Interviewer: The target is the bacterial flagellar secretion chaperone FliS: MTSNPYTKIKSNSIMTASPQELTLMLYDGAIKFGNQAKVAMMDKDIEKSHNLVMRVLAIIEEFQLTLDKSYEVATGLELMYDYISRKLMEANLTKDPEMLEEAIGFIRDLRNTWKEAMQLTKQGAGTSPTGESISNLTTKAQ

The starting design is a 67-residue minibinder: MSARSSGRPTRAERRRDRRDRRERRRVEELLEELRALVRFLRREADSGDLSDAEFREAFRALFGFPR

Predicted starting complex, target first:
């Protein structure tokens, strides 16, 4: 595997997308490929469904590999990504569109949570006096 | 334990299904916790306690995205 999904997205969007937008594009890409894989499963197009699920898995794997495990919240995210990855693999093996939809649903929930947070940062920011509440979220476990 | 599937779940498949349901519920709980943290961060950003850069960095750490 020599092609990183983040690398491809960055190349196509280098002039117009912020890092936050690139992340959202990856979530949206995973959902799009997942929905297309679901349709392919229902059409019994085994090769197409497999290739599309593998694209979703590549995106999830990149999220897992780049997760900064020094933060306490990363443990929960790792569990969520691990579950999603296993469901994608199992859905692909069994060609079960309902199992695939469950995995897509969790990806969609994560994407919507990220989108909500992004909208707040576009209001502009004042001075950050302390990070105590943020340290609970972003405190390094080590 | 039979590897064959004849339409009825095997004992191993039932055990896997119960584990999957427990893990799904755990993932749902973690997602709810993540949503609550996002709402908290939104309040901190609205009050000016976080800069845009700090907020983006927190969410990159949360979601495991590269910088």
């Amino acid at each position: 595997m020599t092609s990183n999904p983040y690398t491809k997205i960055k190349s196509n969007s280098i002039m117009t997308a912020s890092p936050q937008e690139l992340t959202l594009m990856l979530y949206d890409g995973a959902i799009k490929f997942g929905n297309q894989a679901k349709v392919a499963m229902m059409d019994k197009d085994i090769e197409k469904s497999h290739n599309l699920v593998m694209r979703v898995l590549a995106i999830i794997e990149e999220f897992q590999l780049t997760l900064d495990k020094s933060y306490e919240v990363a443990t929960g995210l790792e569990l969520m990504y691990d579950y999603i990855s296993r469901k994608l693999m199992e859905a692909n093996l069994t060609k079960d569109p309902e199992m695939l939809e469950e995995a897509i649903g969790f990806i969609r929930d994560l994407r919507n949570t990220w989108k909500e947070a992004m909208q707040l940062t576009k209001q502009g920011a004042g001075t950050s006096p302390t990070g105590e509440s943020i340290s609970n979220l972003t405190t390094k476990a080590q | 334990m039979s590897a064959r599937s004849s339409g009825r779940p095997t004992r191993a498949e039932r055990r896997r299904d119960r584990r999957d349901r427990r893990e799904r519920r755990r993932v749902e709980e973690l997602l709810e916790e993540l949503r609550a943290l996002v709402r908290f961060l939104r309040r901190e950003a609205d009050s000016g306690d976080l800069s845009d850069a700090e907020f983006r960095e927190a969410f990159r750490a949360l979601f495991g995205f590269p910088r």

Where do they meet?

Designer: On a largely helical face of FliS. The binder's first helix runs past target Met80, Tyr83, Phe106, Thr113 and Leu120, while its second reaches target Trp114, Ala117 and Thr121. All structures and binding outcomes here come from computation, not measurement. Swaps are always in the binder, and each variant is compared with the template, the best design so far.

Interviewer: Take Ala45Val, Phe55Ile and Arg67Gln. Only Phe55 has a steady contact, with target Thr121.

Designer: Together they are expected to enhance affinity, and this becomes the template. Ile55 keeps that contact, Val45 grazes target Leu120, and Gln67 stays free. The pose shifts, bringing binder Leu41 onto Leu120. Better nonpolar coverage there may explain the gain, though no single swap can claim it.

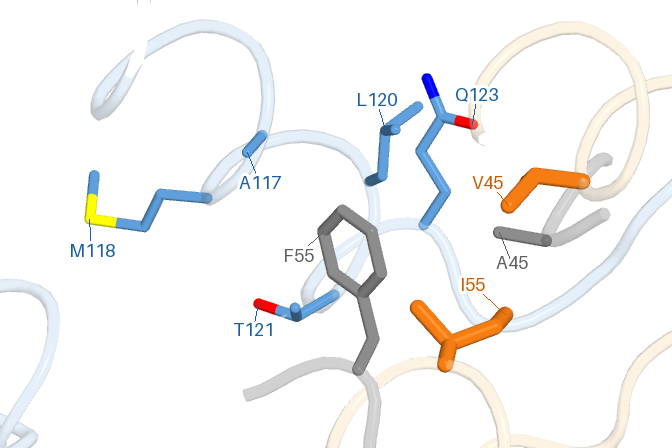
Phe55Ile and Ala45Val near target Leu120 and Thr121, with old side chains gray, new ones orange and target residues blue. Here and below, any dashes link polar atoms that lie close in one sampled model; the discussion ignores those that don't recur across predictions.

Interviewer: What about Arg19Ala, Leu50Ile and Ile55Phe? Of these, just Ile55 meets the target, at Thr121.

Designer: This variant is expected to reduce affinity, so the template stays. Phe55 touches target Leu120 and Thr121, and the other two touch nothing steadily. The pose moves and binder Leu41 leaves Leu120, perhaps because the ring displaces the neighboring helix.

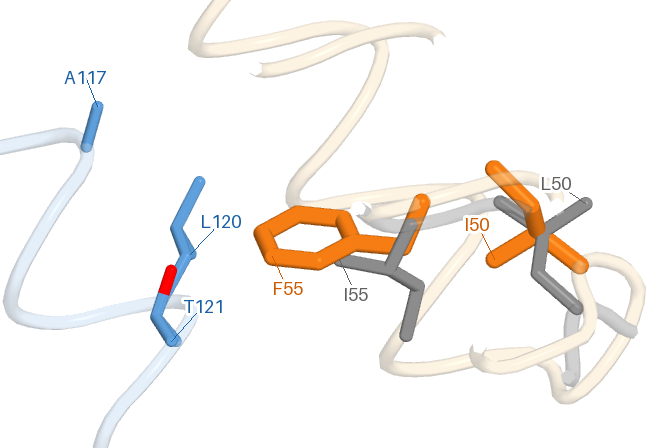
Ile55Phe and Leu50Ile near target Leu120 and Thr121, with the old binder laid onto the new pose.

Interviewer: Now Arg11Pro, Arg35Lys and Phe59Ile. Arg11 is free, Arg35 pairs with target Asp109, and Phe59 contacts target Gln20, Trp114, Ala117, Met118 and Thr121.

Designer: They are expected to enhance affinity, and all are kept. Pro11 is free, Lys35 rests on target Thr113 without the salt bridge, and Ile59 retains only Trp114 and Ala117. A compact side chain may seat better here, even while touching less.

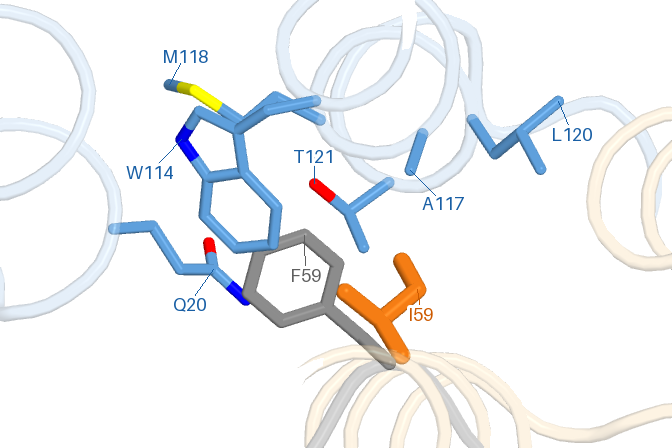
Phe59Ile beside target Trp114, Ala117 and Met118.

Interviewer: And Arg16Met, Glu23Arg and Val38Asn? Arg16 has no partner, Glu23 lies on target Tyr83 and pairs with Arg86, and Val38 covers target Glu116 and Ala117.

Designer: The set is expected to reduce affinity sharply and is dropped. Arg23 puts a positive charge beside target Arg86. Asn38 hydrogen-bonds to the backbone of target Thr113, but brings an amide into a spot that held a nonpolar group. Either could be costly; Met16 makes no contact.

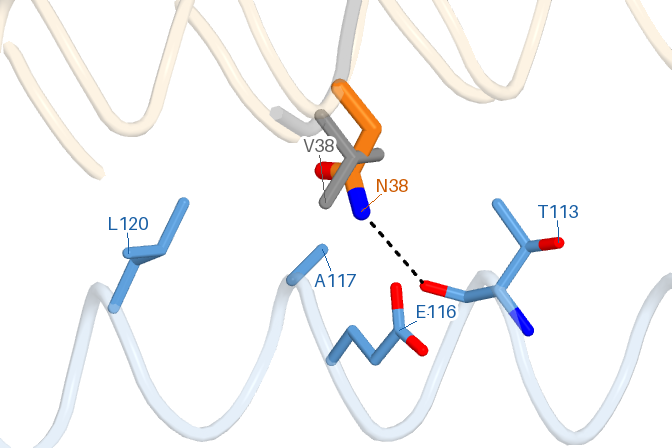
Val38Asn beside target Thr113, Glu116 and Ala117.

Interviewer: Consider Leu30Gln and Leu31Trp. Leu30 sits against target Gly76, Leu79 and Met80, and Leu31 against target Met80, Asp109 and Leu110.

Designer: The pair is expected to reduce affinity greatly, so neither stays. No reliable pose emerges, leaving no contacts to read. Added polarity and a bulky ring could each disrupt this mostly greasy patch.

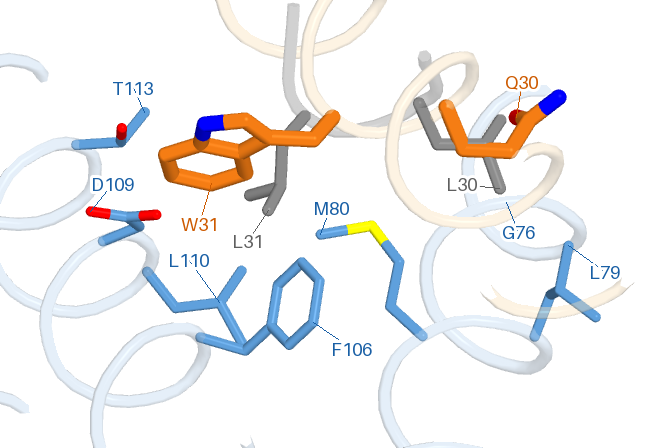
Leu31Trp and Leu30Gln with target Gly76, Met80 and Leu110.

Interviewer: What of Arg42Tyr, Leu50Glu and Phe65Trp? Arg42 leans on target Leu120, Leu50 on target Ile134, and Phe65 on target Thr23 and Trp114.

Designer: We keep the template, as these are expected to reduce affinity severely. The binder cannot be placed with confidence, so the cause is unclear. Larger or rigid rings may fit poorly, or the new charge may be unwelcome.

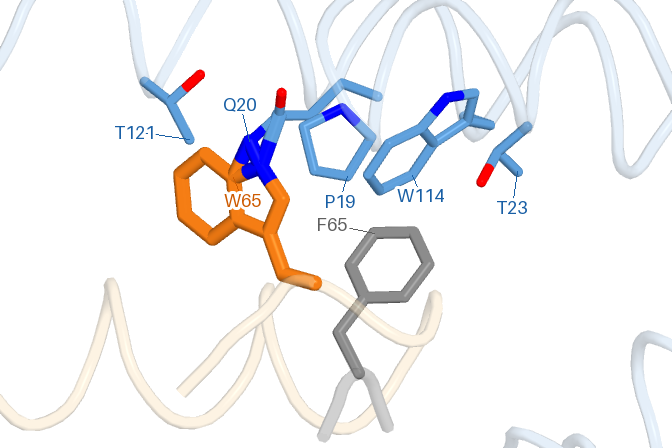
Phe65Trp with target Thr23 and Trp114.

Interviewer: Then Asp20Glu and Phe63Lys. Asp20 pairs with target Lys87, close to Glu90; binder Phe63 nestles against target Thr113, Trp114 and Ala117.

Designer: They are expected to reduce affinity by a wide margin and are discarded. Glu20 keeps the same partners, but Lys63 holds only Trp114. The pose shifts, and binder Arg24, Lys35 and Leu41 lose packing. Replacing a sheltered ring with a charge is the likelier cause.

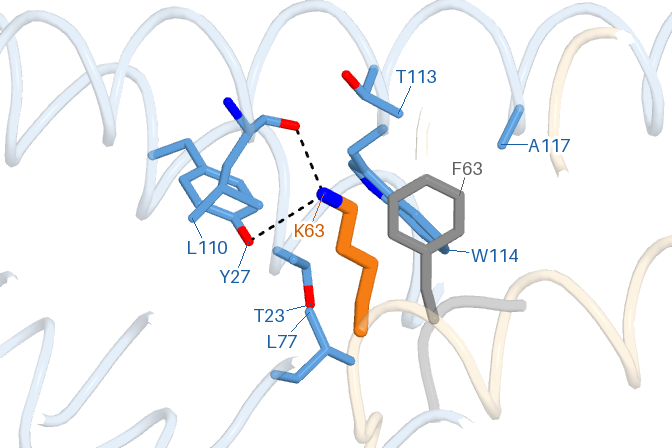
Phe63Lys beside target Thr113, Trp114 and Ala117.

Interviewer: How about Leu31Ala, Arg60Asp and Phe65Ile? Leu31 contacts target Met80, Asp109 and Leu110, Arg60 target Tyr71, and Phe65 target Thr23 and Trp114.

Designer: Affinity is expected to stay about the same, and the template stands. Ala31 only brushes its neighbors, Asp60 hydrogen-bonds to target Gln20, and Ile65 keeps both of the ring's contacts. The swaps may each be tolerated, or gains may cancel losses.

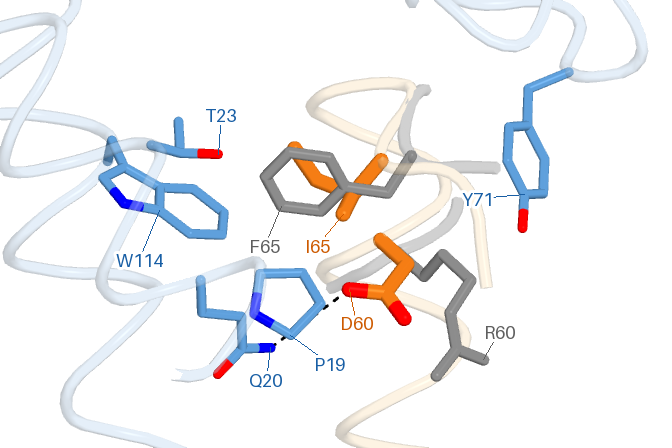
Phe65Ile and Arg60Asp near target Gln20, Thr23, Tyr71 and Trp114.

Interviewer: Take Glu54Gly, Ile59Phe and Phe65His. Glu54 skims target Thr130 and Gly131, Ile59 touches target Trp114 and Ala117, and Phe65 target Thr23 and Trp114.

Designer: This combination is expected to reduce affinity and is set aside. Gly54 touches nothing, Phe59 spreads toward target Gln20, Met118 and Thr121, and His65 just reaches target Asp68. Both 59 and 65 let go of Trp114, which plausibly matters. Glycine can also weaken a helix.

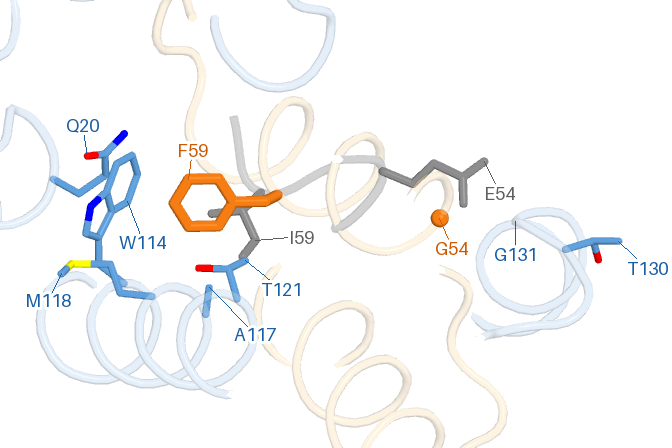
Ile59Phe and Glu54Gly near target Trp114, Ala117 and Thr130.

Interviewer: And Arg42Tyr, Asp52Tyr and Arg56Lys? Arg42 rests on target Leu120, Asp52 is free, and Arg56 grazes target Thr121.

Designer: They are expected to reduce affinity steeply, so none is retained. Tyr42 keeps Leu120 and hydrogen-bonds to the backbone of target Glu116, while Tyr52 and Lys56 add little. The pose shifts and binder Phe65 loses target Trp114. Both variants with Tyr42 fare badly, making it a suspect, though it never appears alone.

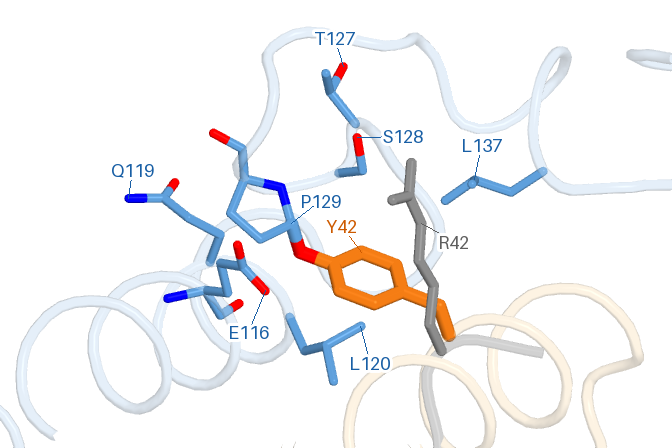
Arg42Tyr near target Glu116 and Leu120, with the old binder laid onto the new pose.

Interviewer: Now Glu23Tyr, Leu30Met and Ala61Ser. Glu23 meets target Tyr83 and Arg86, Leu30 target Gly76, Leu79 and Met80, and Ala61 target Tyr71.

Designer: The template holds, since these are expected to reduce affinity. Tyr23 packs against target Leu79 and Tyr83 and hydrogen-bonds to Asp82, but gives up the salt bridge. Met30 loses Met80, while Ser61 keeps Tyr71. The new contacts apparently fail to repay those losses.

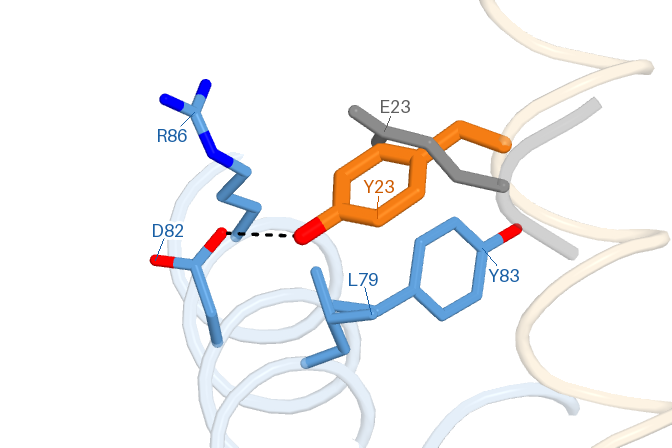
Glu23Tyr among target Leu79, Asp82, Tyr83 and Arg86.

Interviewer: What about Leu30Val, Leu31Lys and Val45Tyr? The leucines flank target Met80, with Leu31 also on target Asp109 and Leu110. Val45 brushes target Leu120 and Ala125.

Designer: These are expected to reduce affinity heavily and go no further. Val30 holds target Gly76 and Met80, and Lys31 pairs with Asp109 but loses Leu110. Tyr45 lands on target Leu120 and Gln123, while binder Leu41 and Ile55 lose their contacts. A partly buried charge or crowding by the ring could be responsible.

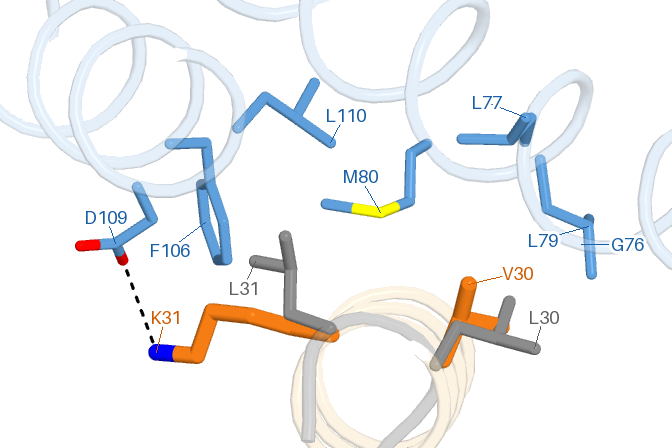
Leu31Lys and Leu30Val near target Met80, Asp109 and Leu110.

Interviewer: Consider Leu30Ser, Asp52Ser and Ile59Asn. Leu30 covers target Gly76, Leu79 and Met80, Asp52 has no partner, and Ile59 sits on target Trp114 and Ala117.

Designer: The trio is expected to reduce affinity, leaving the template unchanged. Ser30 loses Leu79, and Ser52 skims target Gly124 and Ala125. Asn59 hydrogen-bonds to target Thr121 and the Ala117 backbone but leaves Trp114. Polar groups probably substitute poorly for the nonpolar packing.

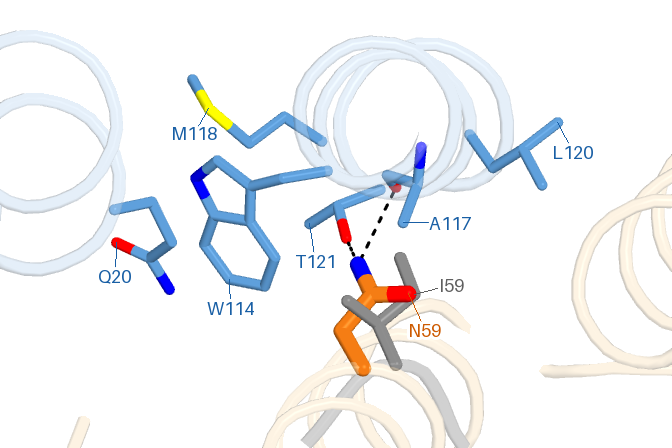
Ile59Asn beside target Trp114, Ala117 and Thr121.

Interviewer: And Leu30Val with Phe65Ile? Leu30 has those same partners, and Phe65 touches target Thr23 and Trp114.

Designer: This pair is expected to enhance affinity and gives a new template. Val30 keeps target Gly76 and Met80, and Ile65 keeps Trp114. Contacts are only lost, so they don't explain the gain. It does suggest that Lys31 or Tyr45, rather than Val30, drove the earlier drop.

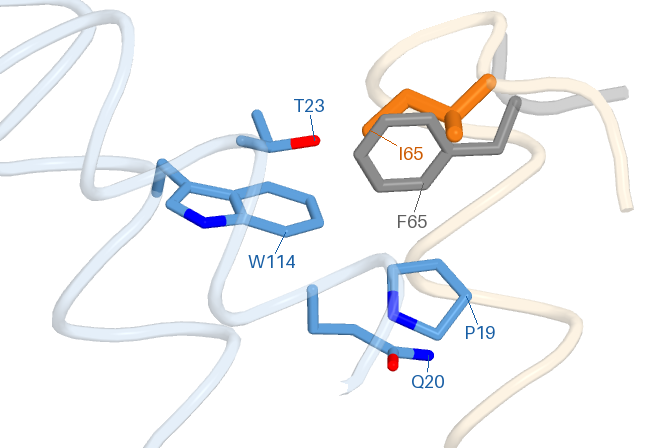
Phe65Ile near target Thr23 and Trp114.

Interviewer: Take Val45Lys and Gly48Leu. Val45 lightly touches target Leu120, and Gly48, in a loop, has no steady contact.

Designer: They are expected to reduce affinity, so both are left behind. Lys45 packs against Leu120 and Leu48 stays free. The contacts show no obvious cause, though the loop may need glycine's flexibility.

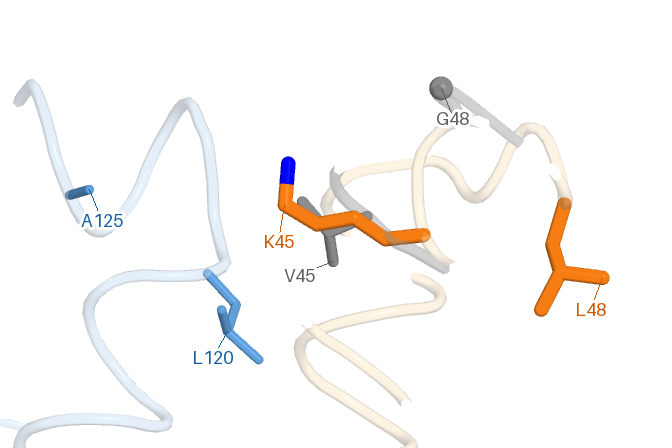
Val45Lys and Gly48Leu near target Leu120 and Ala125.

Interviewer: What of Leu34Ala and Phe63Arg? Both old side chains lie on target Thr113, and binder Phe63 also meets target Trp114.

Designer: These are expected to reduce affinity drastically and are not adopted. The prediction settles on no dependable pose. As with lysine, a charge at 63 probably suits this patch poorly, and trimming Leu34 may leave a gap.

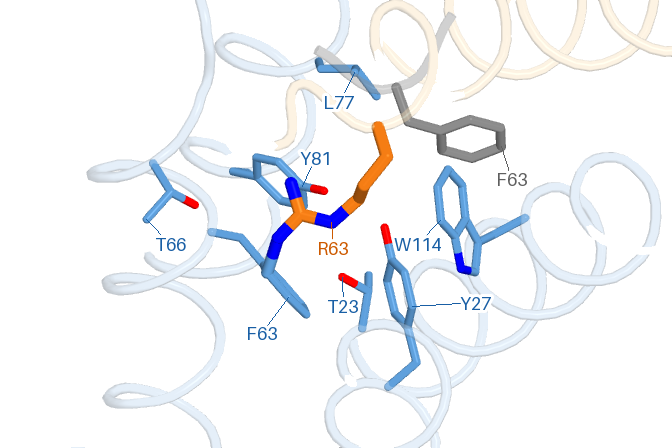
Phe63Arg with target Tyr27, Leu77 and Trp114.

Interviewer: Now Val27Ala and Glu28Trp. Val27 contacts target Met80, Tyr83 and Phe106, and Glu28 lies against that same Phe106.

Designer: The two are expected to enhance affinity and enter the template. Ala27 keeps all three partners, and Trp28 packs against Phe106. Binder Val30 gains target Leu77, Leu31 regains target Leu110, and Lys35 pairs with target Asp109. Alanine may let the helix settle closer while tryptophan covers the aromatic ring, but their shares can't be separated.

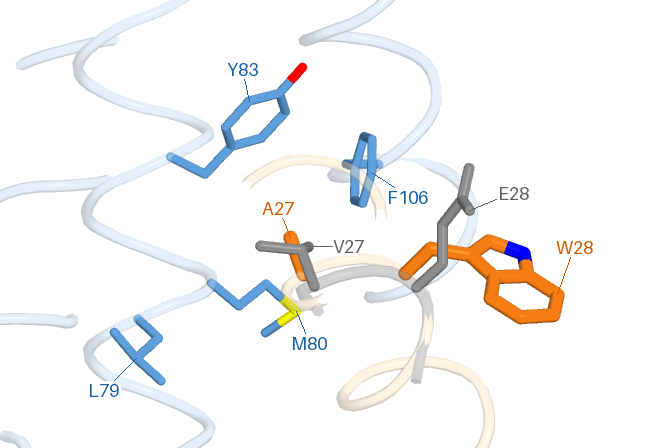
Val27Ala and Glu28Trp beside target Met80, Tyr83 and Phe106.

Interviewer: How about Asp20Glu, Leu34Val and Pro66Asn? Asp20 pairs with target Lys87, Leu34 rests on target Thr113, and Pro66 on target Asp68.

Designer: They are expected to reduce affinity, so the template remains. Glu20 keeps the salt bridge, but Val34 and Asn66 make only glancing contacts, and binder Glu23 slips off target Tyr83. Looser packing is a plausible cause.

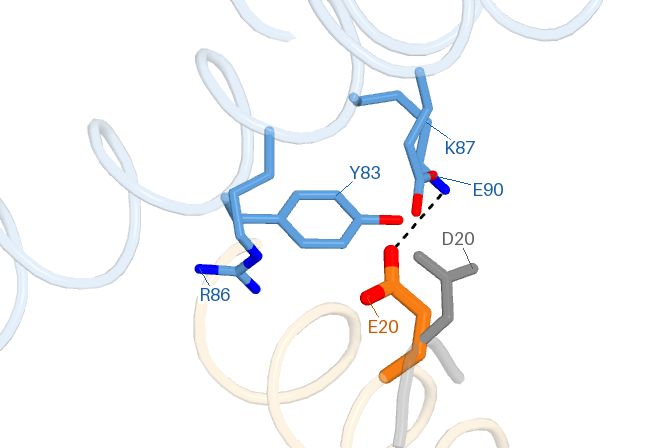
Asp20Glu near target Arg86, Lys87 and Glu90.

Interviewer: Which design comes out best overall?

Designer: The template that gained Val27Ala and Glu28Trp. It is expected to enhance affinity greatly over the start, with a confidently predicted interface: MSARSSGRPTPAERRRDRRDRRERRRAWEVLEELKALVRFLRREVDSGDLSDAEIREAIRALFGIPQ

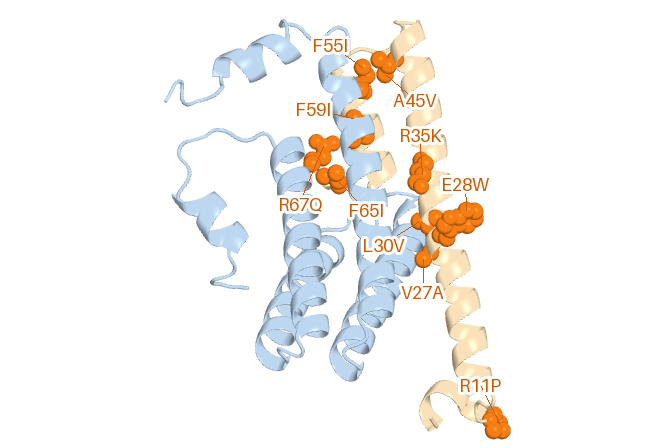
The final complex, with the target pale blue, the binder pale orange and side chains that differ from the start as orange spheres.

Interviewer: So what does FliS want from a binder?

Designer: The predictions favor a nonpolar stripe along the first helix. That means compact binder Ala27 and Val30 against target Met80, Trp28 over target Phe106, and Leu31, Leu34 and Val38 running past target Leu110, Thr113 and Ala117. Binder Leu41, Val45 and Ile55 gather around target Leu120. At target Trp114, they favor binder Phe63 flanked by isoleucines at 59 and 65.

Charges sit best at the edges, where binder Asp20, Glu23, Arg24 and Lys35 pair with target Lys87, Arg86, Glu102 and Asp109, respectively.

The predictions disfavor positive charge at binder positions 23, 31 and 63, polar replacements at 30, 38 and 59, shortening Leu34, and aromatic rings at 31, 42, 45, 55 and 59. Since the swaps come in groups, these preferences are inferences. Across the variants, extra contacts or hydrogen bonds seem to count for less than well-fitted nonpolar packing.